User: Which surface does this antibody Fv cover on its target, a VapC family PIN domain ribonuclease from unclassified Elusimicrobiota?

Target: MIPINILLDTTILIDIFRGCRPAIDWLKSQSDKNIGISGFAVFEILQGSRNKEEMLSLQKKLEKFPVFWPTEDDCNRALATFANLYLSHGVEVIDVLIAYTTIGLDIPIVTLNEKHFKPISGLKTIIPYQ

Starting Fv: VH: QVQLVQSGAEVKKPGESVKVSCKASGYTFISYDIHWVRQAPGQGLEWMGWILLSRGLTQYNEKFKGRVTITADKSTSTAYMELSSLRSEDTAVYYCARTFLGSIYWGQGTTVTVSS VL: DIQMTQSPSSLSASVGDRVTITCKASQNIDDDLAWYQQKPGKAPKLLISSADILQSGVPSRFSGSGSGTDFTLTISSLQPEDFATYFCQQYYLQPGTFGQGTKVEIK

Computed backbone of the complex, before any changes:
Amino acid sequence: MIPINILLDTTILIDIFRGCRPAIDWLKSQSDKNIGISGFAVFEILQGSRNKEEMLSLQKKLEKFPVFWPTEDDCNRALATFANLYLSHGVEVIDVLIAYTTIGLDIPIVTLNEKHFKPISGLKTIIPYQ
Amino acid sequence: QVQLVQSGAEVKKPGESVKVSCKASGYTFISYDIHWVRQAPGQGLEWMGWILLSRGLTQYNEKFKGRVTITADKSTSTAYMELSSLRSEDTAVYYCARTFLGSIYWGQGTTVTVSS
Amino acid sequence: DIQMTQSPSSLSASVGDRVTITCKASQNIDDDLAWYQQKPGKAPKLLISSADILQSGVPSRFSGSGSGTDFTLTISSLQPEDFATYFCQQYYLQPGTFGQGTKVEIK
Repeated sequence: MIPINILLDTTILIDIFRGCRPAIDWLKSQSDKNIGISGFAVFEILQGSRNKEEMLSLQKKLEKFPVFWPTEDDCNRALATFANLYLSHGVEVIDVLIAYTTIGLDIPIVTLNEKHFKPISGLKTIIPYQ
Repeated sequence: QVQLVQSGAEVKKPGESVKVSCKASGYTFISYDIHWVRQAPGQGLEWMGWILLSRGLTQYNEKFKGRVTITADKSTSTAYMELSSLRSEDTAVYYCARTFLGSIYWGQGTTVTVSS
Repeated sequence: DIQMTQSPSSLSASVGDRVTITCKASQNIDDDLAWYQQKPGKAPKLLISSADILQSGVPSRFSGSGSGTDFTLTISSLQPEDFATYFCQQYYLQPGTFGQGTKVEIK
């Protein structure tokens, strides 16, 4: 098993997949990192498909990345955090699950949506470009 | 059904401007980028520029930077490409296209003729 | 920007011939390559995405292959409706650039 250094969230993956220059340049600068993605990010990306050809293209792009799922403990902690933060901060279920997958791996998540993750303590975030 | 419908053909004189519209339907307009591509008679396809509505970003081919402006109206789901200071070599068919990971839909094309 | 170079610029072929068109990228584009067919007066029609994913409604005689920098479009048995111009396009890095085109003409 190759140790993973960072997870990419959906926002970064979409920019990479559309060929955005800052995203591609950032990715090239990370040649010393082992990059993974959350299974929930895979769901979010595939949910954007409108036809069979888009689904196949996205699946082909996503095959490059090892996929991680939360443990049972991660899920229980995500549930507790969701219950504490939903009414006060409007946290999204998927974001909390991604966050606790990331926290459970003890690595940072790379995102353009730091604000969505900011209420969740213990999560390290990286904003790779603007 | 994704559909891109462009405005009609235009005849212009050198030095004038042209603005081509591209009305999108059948998908969430703001979630996708719109590209503008042109094709001079007997020539290949040439990318002109792009707009990403969700972040308000545009990018232009260096060749056209300064003469091309790409905009959009979210309320009408319409993208626009305006090319100024027209020259005879700008005579071409202008296409709008929605692209994402090998999913591409083209407008029907707008013929712009620049002649004195 | 990533340059896309097609070979040949044109070719003459007969119905039933096997036709091969190549496209070379100036740098690695993984498999982010599309193939288009264009007939006079018409917008380009997408045939193949991701180097080898055949689009719905496109005949199975069309196929694509390749990754990295070298890509091939193959028509296994040319039909009368296949006389057209063919373009490749990379979408690995914006701006998505096109090959110059290959005109397939009747012999």

Advisor: It covers two mostly helical stretches, roughly D15 to K28 and G48 to K64, where many charged side chains surround the hydrophobic F17 and L58. Numbering is sequential along each chain; binder residues carry VH or VL, and unprefixed ones are the target's. The structures are modeled, so every binding effect is a prediction rather than a measurement.

User: Is VH L101P predicted to make this binder stickier?

Advisor: Yes, it is predicted to be stickier, and becomes the current lead. In CDR-H3, proline keeps leucine's packing against F17, L58 and K61. The backbone hydrogen bond to S57 passes to VH G102, while VH Y32 loses contact with R50. Proline may help by stiffening the loop.

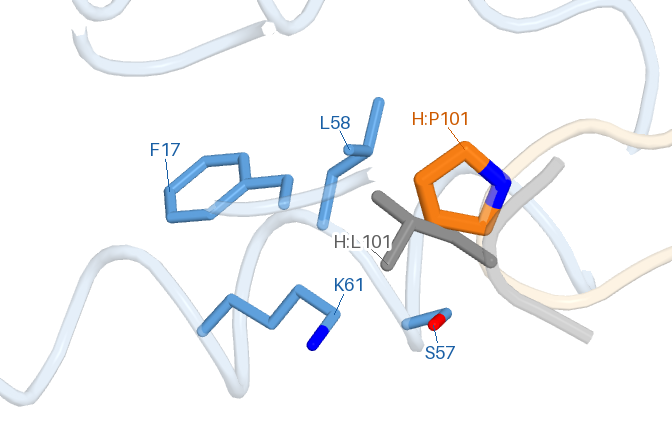
VH L101P beside target F17, S57, L58 and K61, with the old side chain gray, the new one orange and target residues blue. These views use one predicted model apiece and draw its polar contacts as dashes; only those that persist from model to model count as bonds in the text.

User: How would predicted binding shift with VH L52D + VL L93V?

Advisor: It would probably strengthen, making this mutant the current lead. In CDR-H2, aspartate turns simple packing against R18 into a salt bridge, and VH D33 and VH W50 now pack on that arginine too. Valine in CDR-L3 keeps leucine's contacts with R21 and I24. The charge pair is a plausible cause, though neither replacement appears alone.

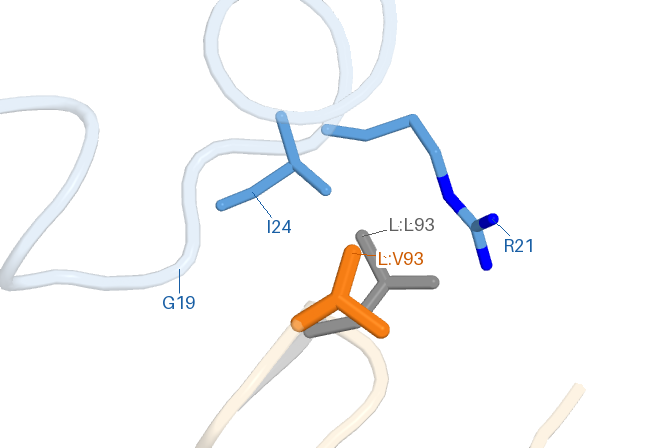
VL L93V with target G19, R21 and I24.

User: How would you categorise VH D52E + VL L54I + VL Y92D?

Advisor: As strongly affinity-reducing, by prediction. Glutamate still pairs with R18, VL position 54 only grazes E53 either way, and aspartate gives up the tyrosine's faint contacts with I16 and K28. These small changes do not explain so large a drop.

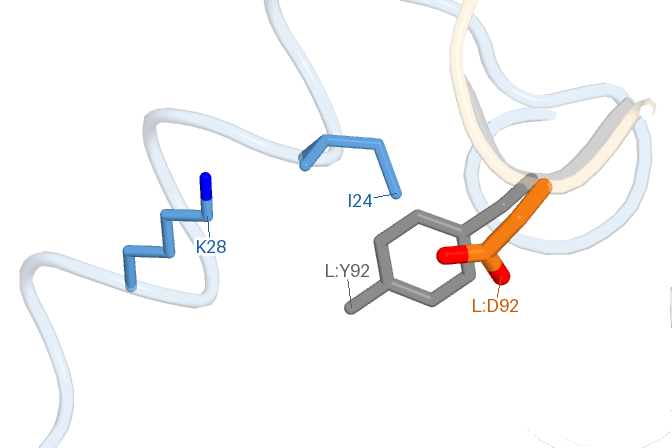
VL Y92D with target I24 and K28.

User: Relative to the current lead, would VH F100G be expected to raise or lower binding?

Advisor: Lower it, most likely. The CDR-H3 phenylalanine lies against G48, S49, E54 and L58, whereas glycine just brushes E54. Neighboring VH P101 also loses F17. Removing the ring probably leaves a gap and loosens the loop.

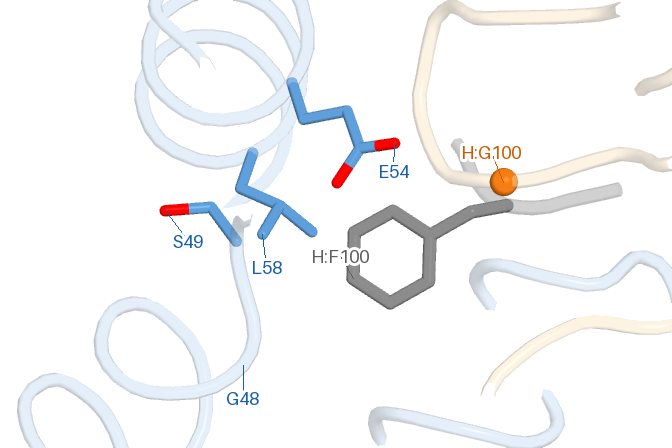
VH F100G with target G48, S49, E54 and L58.

User: Does VH S31D strengthen or weaken the modeled complex?

Advisor: Neither, in the model. This CDR-H1 position makes no lasting target contact as serine or aspartate, so the added charge has no apparent partner.

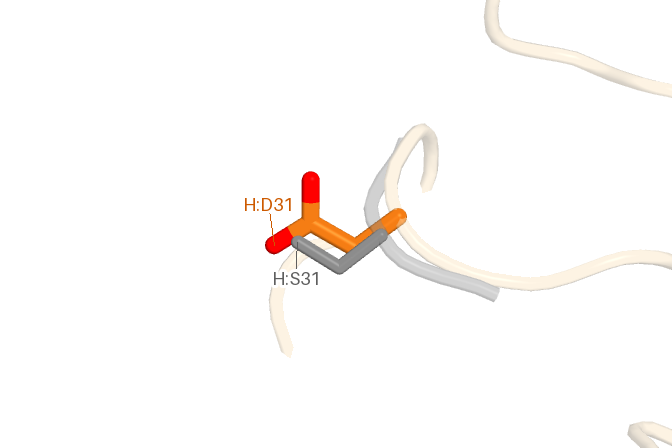
VH S31D, with no target residue near enough to draw.

User: Is VH R55I + VL D32L expected to make the binder stickier?

Advisor: No, it is predicted to be far less sticky. The CDR-H2 arginine pairs with D15 and the CDR-L1 aspartate with K61, and hydrophobic side chains can form neither salt bridge. The mutant's placement is too uncertain to read new contacts or apportion the loss.

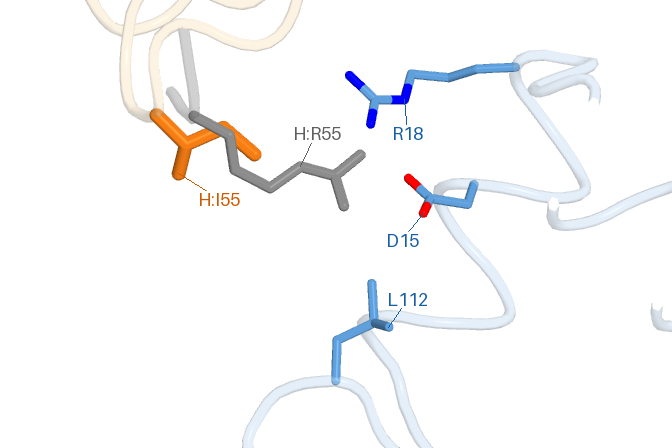
VH R55I, laid onto the earlier design's pose, with target D15, R18 and L112.

User: What happens to computed binding with VL D31S + VL Y91Q + VL G96W?

Advisor: It would probably strengthen, and this becomes the current lead. Serine in CDR-L1 still packs on K60 but loses the salt bridge. In CDR-L3, glutamine only skims G19, and tryptophan lightly touches R18 where glycine had no steady contact. VH W50 gains C20, while VH P101 loses F17. The tryptophan may settle nearby loops, but the contacts offer no clear explanation.

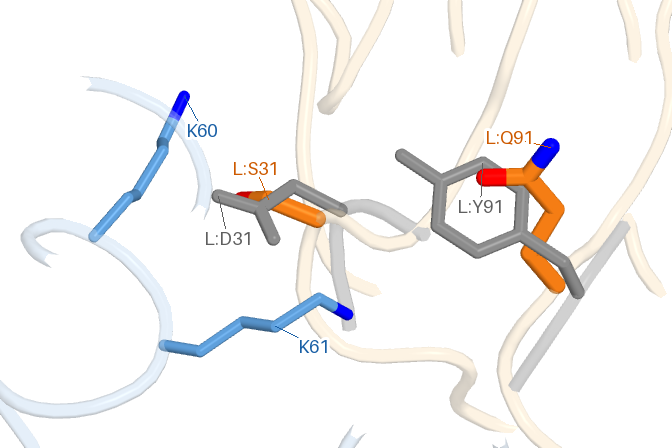
VL D31S and VL Y91Q with target K60 and K61.

User: Which category fits VH R55G + VH P101R + VL S50L?

Advisor: Predicted affinity-reducing, by a wide margin. Glycine abandons the D15 salt bridge. Arginine keeps L58 but loses proline's packing on K61, and VH F100 slips off S49 and L58. Leucine in CDR-L2 adds packing but lacks serine's hydrogen bond to S57. Any of the three could contribute.

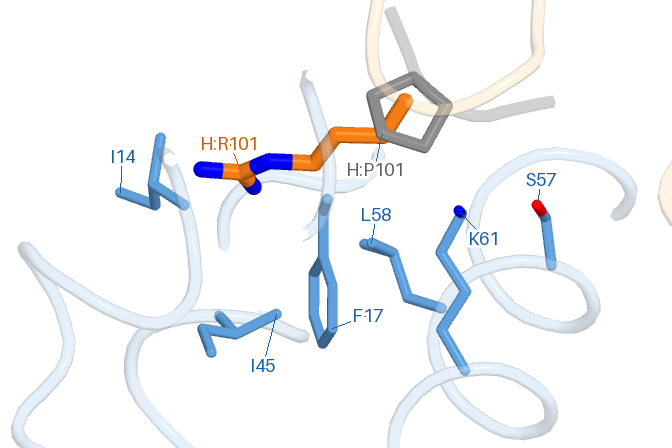
VH P101R with target residues including F17, S57, L58 and K61.

User: Is VH F100H + VL S56N predicted to raise or lower binding compared with the current lead?

Advisor: Neither; binding is expected to stay about the same. Histidine loses G48 and S49 but still covers E54 and L58, so a smaller ring seems sufficient. The hydrogen bond from VL position 56 to E53 uses the backbone and survives the replacement.

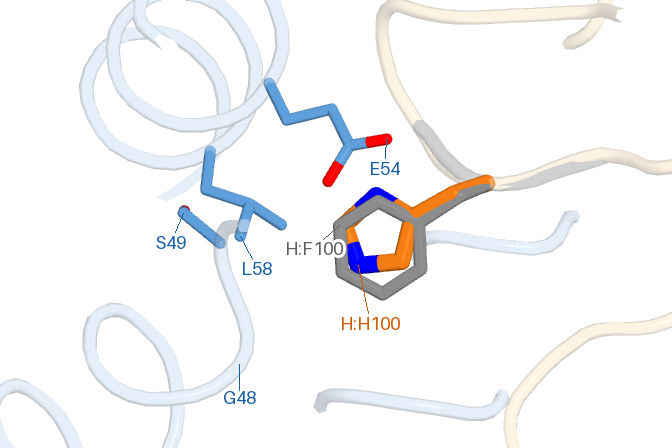
VH F100H with target G48, S49, E54 and L58.

User: Is the modeled complex stronger or weaker with VL S31D?

Advisor: It is computed to be about the same. The restored aspartate packs on K60 as serine does, without regaining its salt bridge. This suggests that the earlier triple mutant owes its gain to VL Y91Q, VL G96W or both.

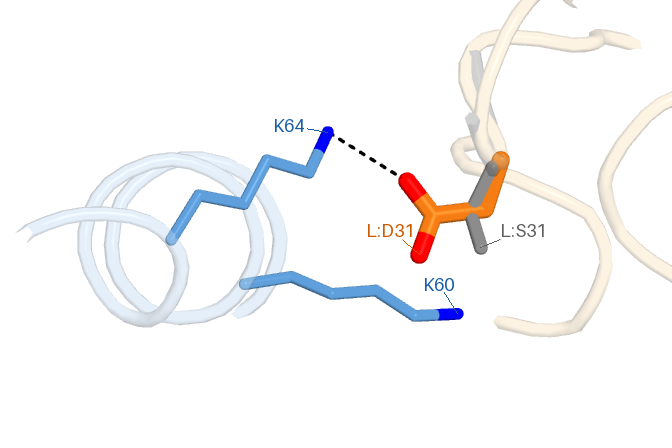
VL S31D with target K60 and K64.

User: Is the binder predicted to be stickier with VH P101I + VL V93P?

Advisor: No, less sticky, the model says. Isoleucine adds F17 and R18 to the contacts with L58 and K61, but VH G102 loses its hydrogen bond to S57. Proline in CDR-L3 keeps I24 and lets go of R21. This pair alone cannot show which change matters.

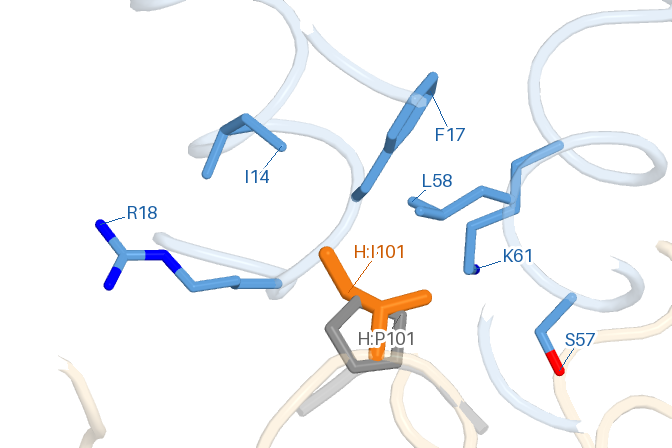
VH P101I with target residues including F17, R18, L58 and K61.

User: How is binding expected to respond to VL Q55L?

Advisor: It would probably not shift. Both side chains pack on E53 from CDR-L2, so the amide seems dispensable. VL I53 loses its own E53 contact at no evident cost.

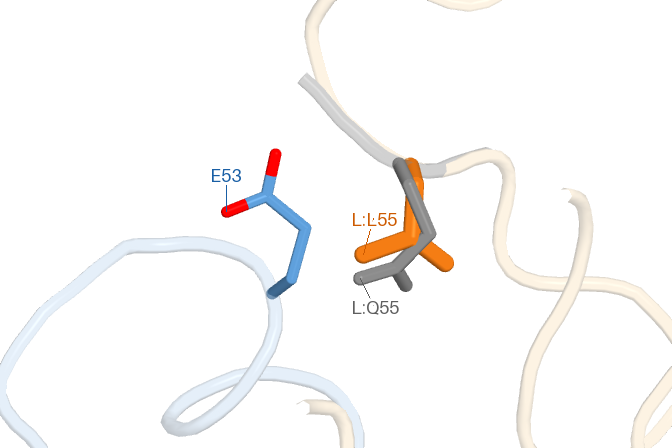
VL Q55L with target E53.

User: How do you classify VH F100R?

Advisor: As affinity-neutral, by prediction. Arginine trades the ring's packing on S49 and L58 for a salt bridge with E54 and a hydrogen bond to the G48 backbone. It also approaches the like-charged R50, so gains and costs may cancel.

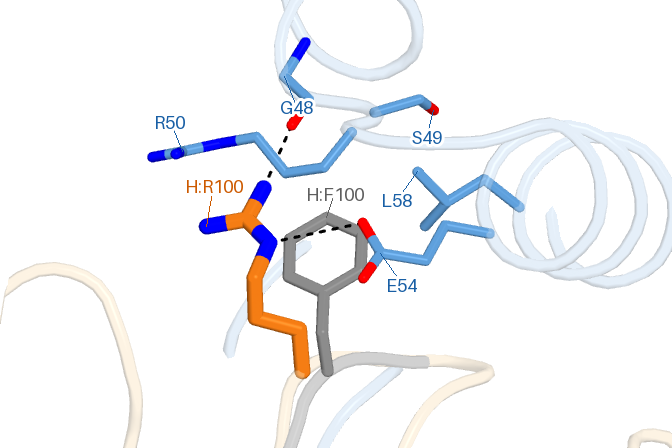
VH F100R with target G48, S49, R50, E54 and L58.

User: Would VH D33Y + VH P101G + VL S31V be expected to bind better or worse than the current lead?

Advisor: Far worse, by prediction. Tyrosine in CDR-H1 packs on R18 but cannot form aspartate's salt bridge. Glycine hydrogen-bonds to S57 yet leaves L58 and K61 uncovered, and VH S103 loses its hydrogen bond to E54. Valine keeps the K60 contact, so the VH replacements are the likelier causes.

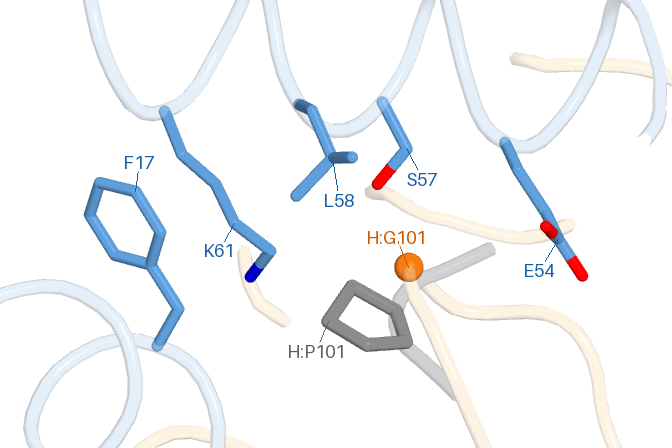
VH P101G with target F17, E54, S57, L58 and K61.

User: Does VH D33T + VH S103N + VL D32N strengthen or weaken the modeled complex?

Advisor: It is predicted to weaken it greatly. Threonine only packs on R18, and the VL asparagine reduces the K61 salt bridge to a hydrogen bond. The VH asparagine in CDR-H3 holds E54 much as serine does. Losing two charge pairs is the likeliest explanation.

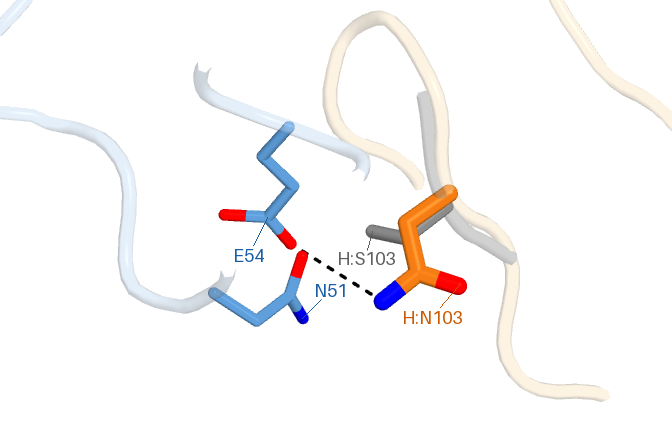
VH S103N with target N51 and E54.

User: Is VH P101I alone predicted to make the binder stickier?

Advisor: No, it is expected to be about equally sticky. Isoleucine adds packing on F17, R18 and S57, perhaps offsetting proline's rigidity and the lost VH G102 hydrogen bond. That points to VL V93P as the liability in the earlier pair.

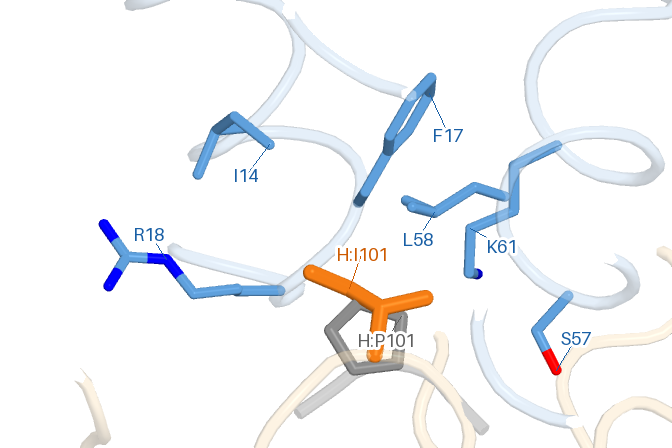
VH P101I with target residues including F17, R18, S57, L58 and K61.

User: Which design is best overall, and what does this target want?

Advisor: The best carries VH L52D + VH L101P + VL D31S + VL Y91Q + VL L93V + VL G96W. It is predicted to bind far better than the start, with a confidently modeled interface.

Final Fv: VH: QVQLVQSGAEVKKPGESVKVSCKASGYTFISYDIHWVRQAPGQGLEWMGWIDLSRGLTQYNEKFKGRVTITADKSTSTAYMELSSLRSEDTAVYYCARTFPGSIYWGQGTTVTVSS VL: DIQMTQSPSSLSASVGDRVTITCKASQNIDSDLAWYQQKPGKAPKLLISSADILQSGVPSRFSGSGSGTDFTLTISSLQPEDFATYFCQQQYVQPWTFGQGTKVEIK

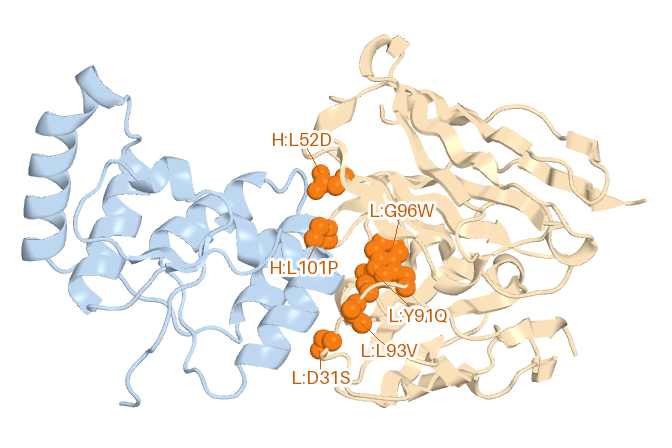
The final complex, with the target pale blue, the binder pale orange and side chains that differ from the start as orange spheres.

The predictions favor matched charges: aspartates at VH 33 and VH 52 around R18, arginine at VH 55 for D15, and aspartate at VL 32 for K61. Every mutant that removes one of these charges fares far worse, though always alongside other replacements.

In CDR-H3, they favor a sizeable side chain at VH 100 that reaches E54, whether phenylalanine, histidine or arginine, and proline or isoleucine at VH 101 against L58 and K61. In CDR-L3, they favor valine at VL 93 against R21 and I24, with glutamine at VL 91 and tryptophan at VL 96 kept together. VH 31, VL 31, VL 55 and VL 56 appear more tolerant. The modeled results argue against glycine at VH 100, proline at VL 93 and, less directly, glycine or arginine at VH 101.